# Reading a nanobody interface with a bacterial GP-PDE domain

The target is a bacterial GP-PDE domain-containing protein, and the sequence used may cover just one domain of it.

Target sequence: MPSDLWIARSGPKPLIIAHRGGAALAAENTVEALQAAACCGADAIETDIRLTKDGTFVCMHDDDLRRLCGNARAVSDVDLATLRHLLPATMTLREALAASGSLGVLLDIKLADPRQVGRILDEVAGAHAAGRTMLGLRSLELIAAARSAREDIAILAFLEEPDAARRARDAGADWFRLWQGDASPERSALVRRAGLHLAIMVGQPRSTPLPEYPPFPVGLIDREGLERLRPIGPEAILLDDPRLAAGCFGQGLPPGSDQQSMPA

The binder is a nanobody (VHH) of 113 residues, numbered sequentially along the chain rather than by an antibody scheme.

Starting sequence: EVQLVESGGGVVQPGGSLRLSCVASRITISTISMAWYRQTPGNQRDWLATILIDGLALYADSVKGRFTVSRDNAKNTVYLQMNSLRPEDTALYYCRDMKNGYWGQGTLVTVSS

Predicted structure:
Amino acid sequence: MPSDLWIARSGPKPLIIAHRGGAALAAENTVEALQAAACCGADAIETDIRLTKDGTFVCMHDDDLRRLCGNARAVSDVDLATLRHLLPATMTLREALAASGSLGVLLDIKLADPRQVGRILDEVAGAHAAGRTMLGLRSLELIAAARSAREDIAILAFLEEPDAARRARDAGADWFRLWQGDASPERSALVRRAGLHLAIMVGQPRSTPLPEYPPFPVGLIDREGLERLRPIGPEAILLDDPRLAAGCFGQGLPPGSDQQSMPA
Amino acid sequence: EVQLVESGGGVVQPGGSLRLSCVASRITISTISMAWYRQTPGNQRDWLATILIDGLALYADSVKGRFTVSRDNAKNTVYLQMNSLRPEDTALYYCRDMKNGYWGQGTLVTVSS
Repeated sequence: MPSDLWIARSGPKPLIIAHRGGAALAAENTVEALQAAACCGADAIETDIRLTKDGTFVCMHDDDLRRLCGNARAVSDVDLATLRHLLPATMTLREALAASGSLGVLLDIKLADPRQVGRILDEVAGAHAAGRTMLGLRSLELIAAARSAREDIAILAFLEEPDAARRARDAGADWFRLWQGDASPERSALVRRAGLHLAIMVGQPRSTPLPEYPPFPVGLIDREGLERLRPIGPEAILLDDPRLAAGCFGQGLPPGSDQQSMPA
Repeated sequence: EVQLVESGGGVVQPGGSLRLSCVASRITISTISMAWYRQTPGNQRDWLATILIDGLALYADSVKGRFTVSRDNAKNTVYLQMNSLRPEDTALYYCRDMKNGYWGQGTLVTVSS
């Protein structure tokens, strides 16, 4: 059965999704980040799923280890034990599901093989987390395959084409992600008309800045940038610092609270 | 009631071809996504292909390049063209209404020498 969090949701406030577990709160994709996100106004966490050489699902955004520890090897070329020697805080999928507690979980699936998506669904079911988990899938083929295998899981389309909402819905998605710079009122209305919930990812989609996107790296935004989302009315916002969205979108903070003083 | 009736199955040698048909009644296939699955004894049904409302076809890796899904809206019929058949393709083949979840009763394909 699709979760009440992701599918049957109602209410005016967007869900606040902590990008890479809340990368402004602690090191990305770690238990520490997930625990901080729970305390800082997140409704859900997002984490990236890759596969080690020995067949373990791990939470890792990059396909290699260069950025996080200066090692050129691909995640797929090392076993879990080696990965943890290099990056001791690396979470497995199982650990992330446990550490997220009652938070929603959005899994950004970096894998192209539908058989591995099936294995991920088995681990989610084994953790009794299907009701709060959403699969983020990056192709129409993966969306169709996952929907064909499971009717009761929420699916988000992480498609590069911003006008693909109708096709994403037809393939079986429940949610569509737009980058903030792609989220015109007209396009956002078309996403909803297709029957999809709208999630917004903030910041730049690539390292070379593009003028149509907010002038911040991926996952980062300022208060002014968040306020510009109000007319769009997203049902979820993915960002590195859930505290900033909690302050903007009605977490009941007292008038005059200084939310801009939150630590970077 | 909604019915999906598959036909065109049979016995074929490896490397051969078959064309399966799925005739729908009491549902208009031009407004929904339609899919093909197959099943071997003791296993779950495996997804093979989906044709979206606008005609885009999506395929499982195991059949990509060998199978083609299509539809004829005037006949309310979905097709699966199967080429370069292998013994591993031996299965009961089903079509499915992906909006409402209805299944056909299946048509048997046997690939053997």

The site is mostly helical. One stretch of the target presents L140, E141, A144, A145, R147 and S148, with E151 in the following loop, and another presents R167, D170 and A171. The nanobody meets this surface with all three CDRs and with its framework residues Y37 and W47.

All structures here are modeled, so every effect on binding is a prediction, not a measurement. Each candidate is built on, and compared with, the best design so far, which we call the reference.

## 1. R96M

The R96M variant, set against the starting design, is predicted to be a far weaker binder. In the reference, R96 of the binder's CDR3 forms a salt bridge with target E151. Methionine is long and flexible but uncharged, and the model finds no reliable binding arrangement for it. Losing the charge pair is the likely cause, and R96 stays.

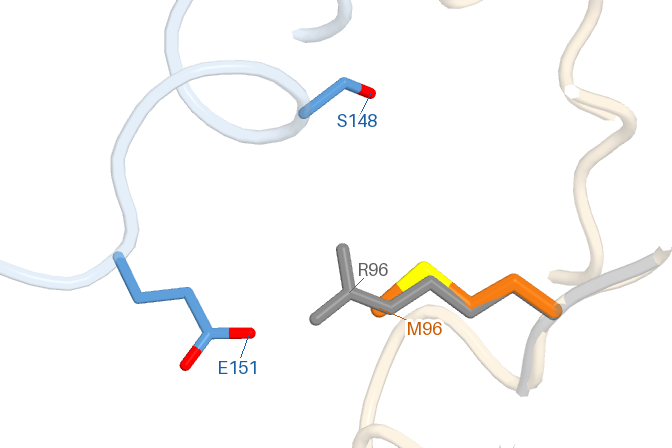
R96M near target S148 and E151, overlaid on the earlier design's pose, with the old side chain gray, the new one orange and target residues blue. In every panel, a dashed line is a polar contact in that particular model; some don't hold up in repeat predictions, and the text doesn't count them.

## 2. G101K

Under G101K, the interface is expected to become stronger. Glycine at this CDR3 position has no side chain and makes no consistent contact, whereas lysine reaches target E151 and lies against it. The added contact, along with a positive charge near an acidic group, plausibly explains the gain. This candidate becomes the reference.

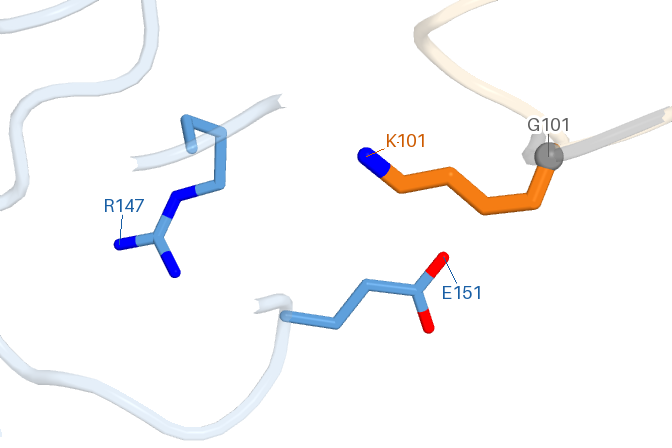
G101K shown with target R147 and E151.

## 3. R96K

The computed annotation for R96K is affinity-reducing. Lysine preserves the salt bridge to target E151, but the binder's Y37 loses its hydrogen bond to the backbone of target S148. Charge alone therefore seems insufficient at position 96: arginine's longer reach and flat guanidinium group may also help seat the neighboring framework. The reference keeps R96.

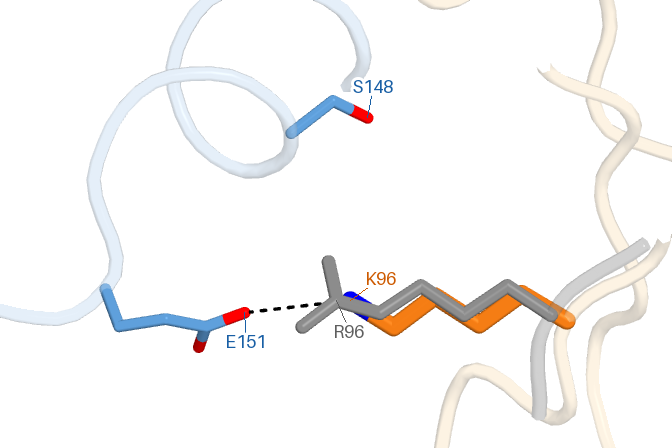
R96K shown with target S148 and E151.

## 4. T50I/D54I

With T50I/D54I, the binder is predicted to hold the target far less firmly. Both positions lie in CDR2. In the reference, T50 only grazes target A144 and S148, while D54 rests against target R167 and forms a salt bridge with it. The double substitution yields no dependable model of the complex. The missing charge is a natural suspect, but this candidate cannot separate the two changes, and neither is kept.

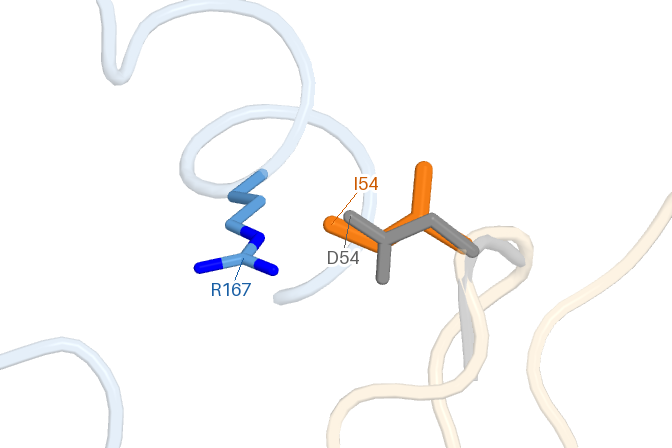
D54I near target R167, overlaid on the earlier design's pose.

## 5. L52D

The L52D variant is thought to leave the binder far less able to bind. L52 in CDR2 nestles against target R167, D170 and A171; with aspartate, the model cannot place the binder with confidence. A nearby arginine might seem to invite an acid, but this substitution also removes nonpolar surface and brings a negative charge toward target D170. The position appears to suit a hydrophobic side chain, and L52 is retained.

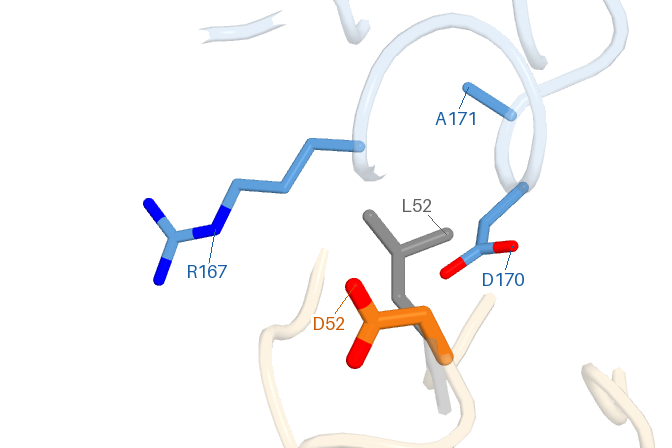
L52D near target R167, D170 and A171, overlaid on the earlier design's pose.

## 6. Y59R

Compared with the reference, Y59R is modeled as a weaker binder. This CDR2 position sits at the margin of the interface, where tyrosine and arginine alike only brush target E141. No salt bridge appears despite the opposite charges, and the contacts do not explain the decline. The substitution is dropped.

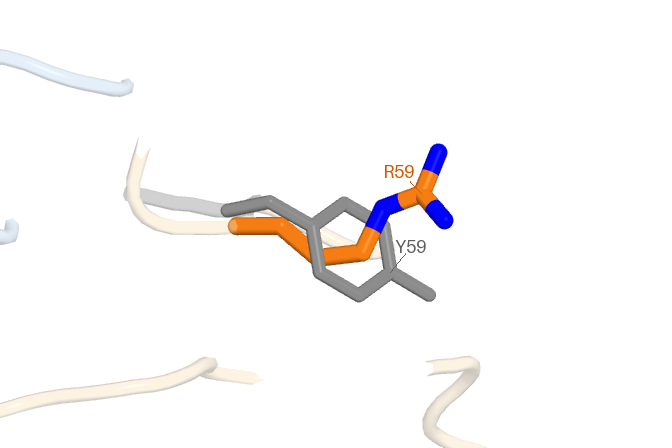
Y59R, with no target residue close enough to be drawn.

## 7. L56F

Under L56F, the predicted interface becomes weaker. L56 in CDR2 leans on target R167, and phenylalanine keeps that contact while also reaching target L140. Touching more of the target is thus no guarantee of improvement. The rigid ring may fit less comfortably than leucine, although the contacts themselves show no defect. L56 remains.

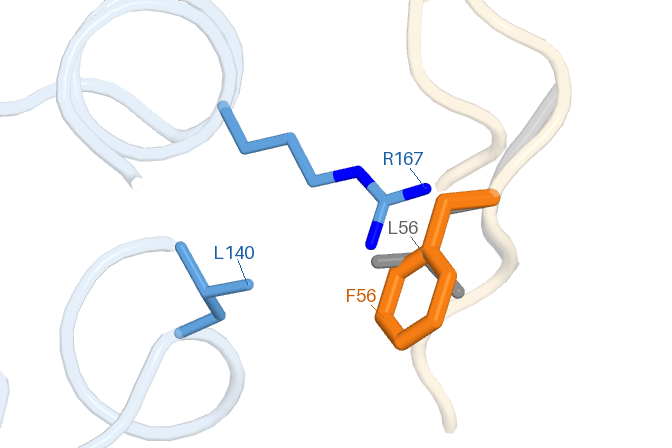
L56F shown with target L140 and R167.

## 8. Y59L

The predicted annotation for Y59L is roughly affinity-neutral. Like tyrosine, leucine has only a glancing contact with target E141. Since it does about as well, the ring and hydroxyl of tyrosine seem dispensable here, even though arginine is disfavored. With no clear gain, the reference is unchanged.

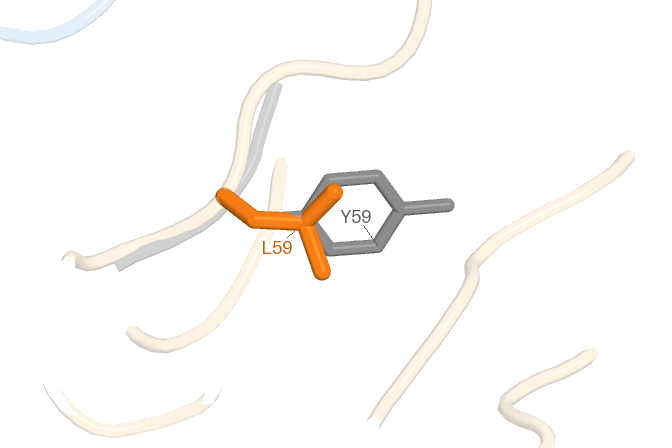
Y59L, with no target residue near enough to appear.

## 9. I53T

With I53T, the binder is expected to hold the target more firmly. Isoleucine at this CDR2 position offers only nonpolar contact to target D170. Threonine keeps the contact and adds hydrogen bonds to target R166 and D170, and its backbone now bonds to D170 as well. It shares isoleucine's branched shape but carries a hydroxyl, which probably suits these charged neighbors better. This candidate becomes the reference.

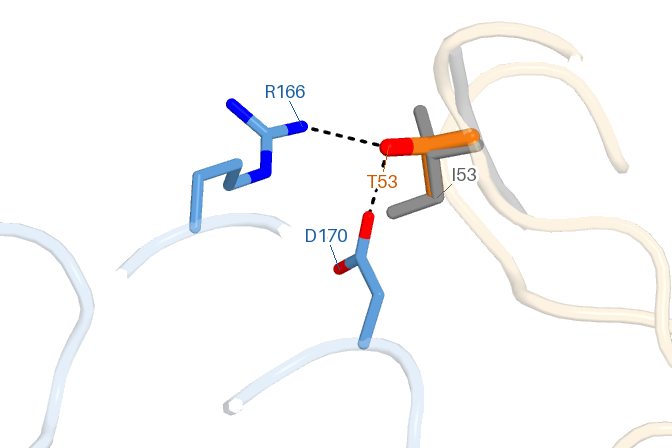
I53T shown with target R166 and D170.

## 10. D54W

The D54W variant is predicted to leave the binder much less able to bind. A large indole replaces the small carboxylate paired with target R167, and no trustworthy complex emerges. Aromatic rings can stack against arginine, but there is no sign that this compensates here. Lost charge, added bulk or both could be responsible. D54 stays.

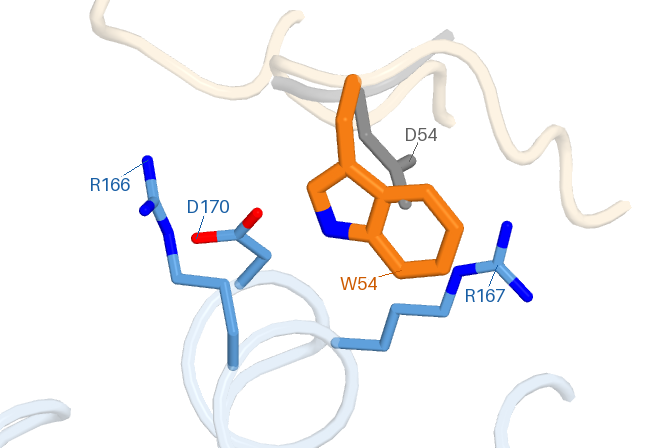
D54W near target R166, R167 and D170, overlaid on the earlier design's pose.

## 11. D54Y

Set against the reference, D54Y is computed to be a far weaker binder. Tyrosine offers a smaller ring than tryptophan and a polar hydroxyl, yet it cannot reproduce the salt bridge to target R167, and the binder's placement is again uncertain. Both aromatic results suggest that this spot calls for a compact acid. The reference keeps D54.

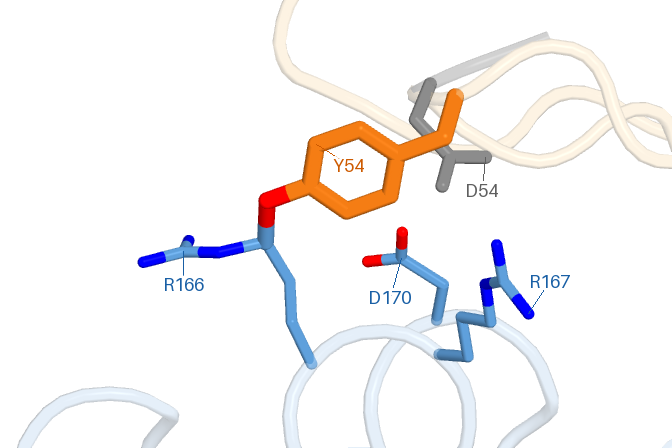
D54Y shown with target R166, R167 and D170.

## 12. T31D/Y59F

Under T31D/Y59F, the modeled interface becomes stronger. Position 31 in CDR1 makes no consistent target contact as either threonine or aspartate, and F59 skims target E141 much as tyrosine does. The contacts leave the gain unexplained, and because neither substitution is tested alone, neither can take the credit. Both enter the new reference.

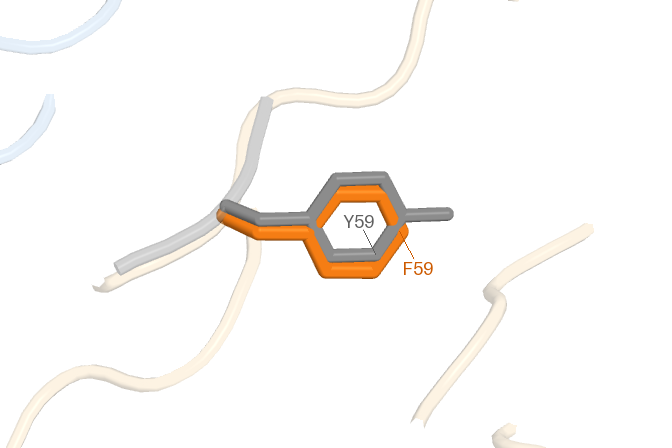
Y59F, with no target residue within drawing range.

## 13. K101G

The expected annotation for K101G is affinity-reducing. In the current reference, the binder's K101 both lies against target E151 and forms a salt bridge with it. Returning to glycine removes these interactions. This reversal agrees with candidate 2 and suggests that the lysine still contributes after the intervening changes, so K101 is kept.

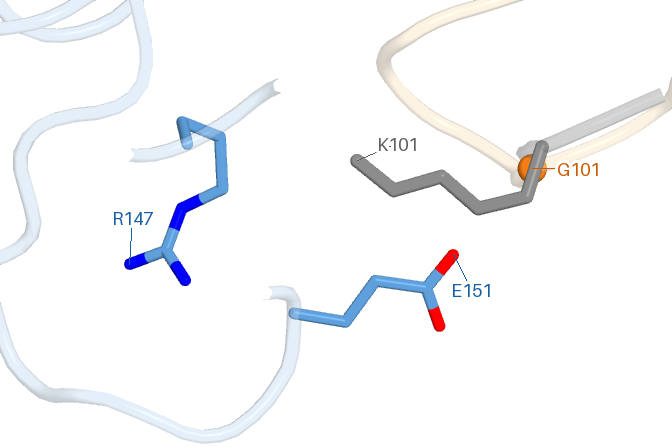
K101G shown with target R147 and E151.

## 14. S33N

With S33N, the binder is predicted to grip the target far less firmly. S33 in CDR1 hydrogen-bonds to the backbone of target D170, while the asparagine variant has no convincing bound arrangement. Asparagine can also donate hydrogen bonds, but so close an approach to the target's main chain may leave room only for a short side chain. S33 stays.

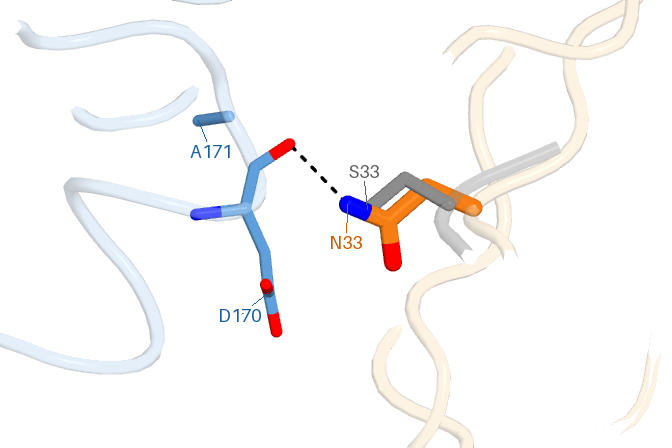
S33N shown with target D170 and A171.

## 15. S33H/D54E

The S33H/D54E variant is thought to leave the binder far less able to bind. Histidine puts a ring where serine bonds to the backbone of target D170, and glutamate lengthens the acid that pairs with target R167. The model cannot settle on a reliable complex. Crowding at position 33 would fit the S33N result, but the two effects are confounded, so glutamate alone remains untested. Neither substitution is adopted.

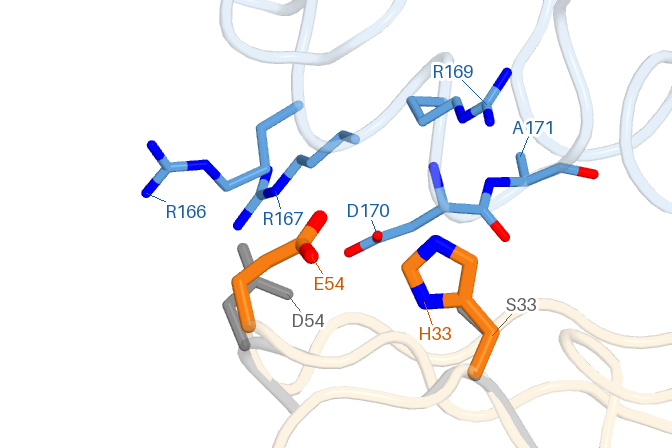
S33H/D54E near target R166, R167, R169, D170 and A171, overlaid on the earlier design's pose.

## The resulting design

The best design overall is candidate 12, which carries T31D/I53T/Y59F/G101K relative to the start. It is predicted to bind far better than the starting nanobody, and its interface is modeled with confidence.

Final sequence: EVQLVESGGGVVQPGGSLRLSCVASRITISDISMAWYRQTPGNQRDWLATILTDGLALFADSVKGRFTVSRDNAKNTVYLQMNSLRPEDTALYYCRDMKNKYWGQGTLVTVSS

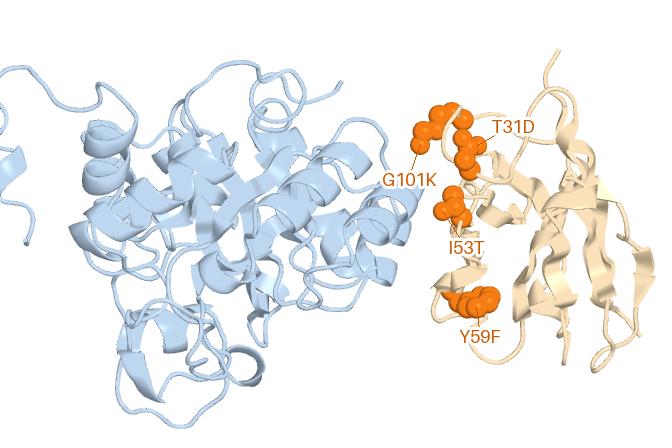
The whole final complex, with the target pale blue, the binder pale orange and the side chains that differ from the start as orange spheres.

## What this target wants from a binder

The predictions favor complementary charges at two places. Target E151 is best met by the binder's R96, supported by K101, and target R167 by the binder's D54. Around target D170, they favor small hydroxyl-bearing residues: S33 bonds to its backbone, and T53 bonds to it through both side chain and main chain.

Nonpolar contacts fill out the site. The binder's L52 covers target R167, D170 and A171, and its L56 also rests on R167. Binder L58 meets target L140 and E141, W47 covers target A144, A145 and S148, and Y37 bonds to the backbone of target S148; these three binder positions are never varied, so their preferences remain untested. D31 and F59 are favored as a pair, without an evident contact to explain it.

The predictions argue against replacing R96, even with lysine, and against removing the side chain of K101. They also disfavor enlarging S33, an acid at position 52, aromatic rings at 54, phenylalanine at 56 and arginine at 59.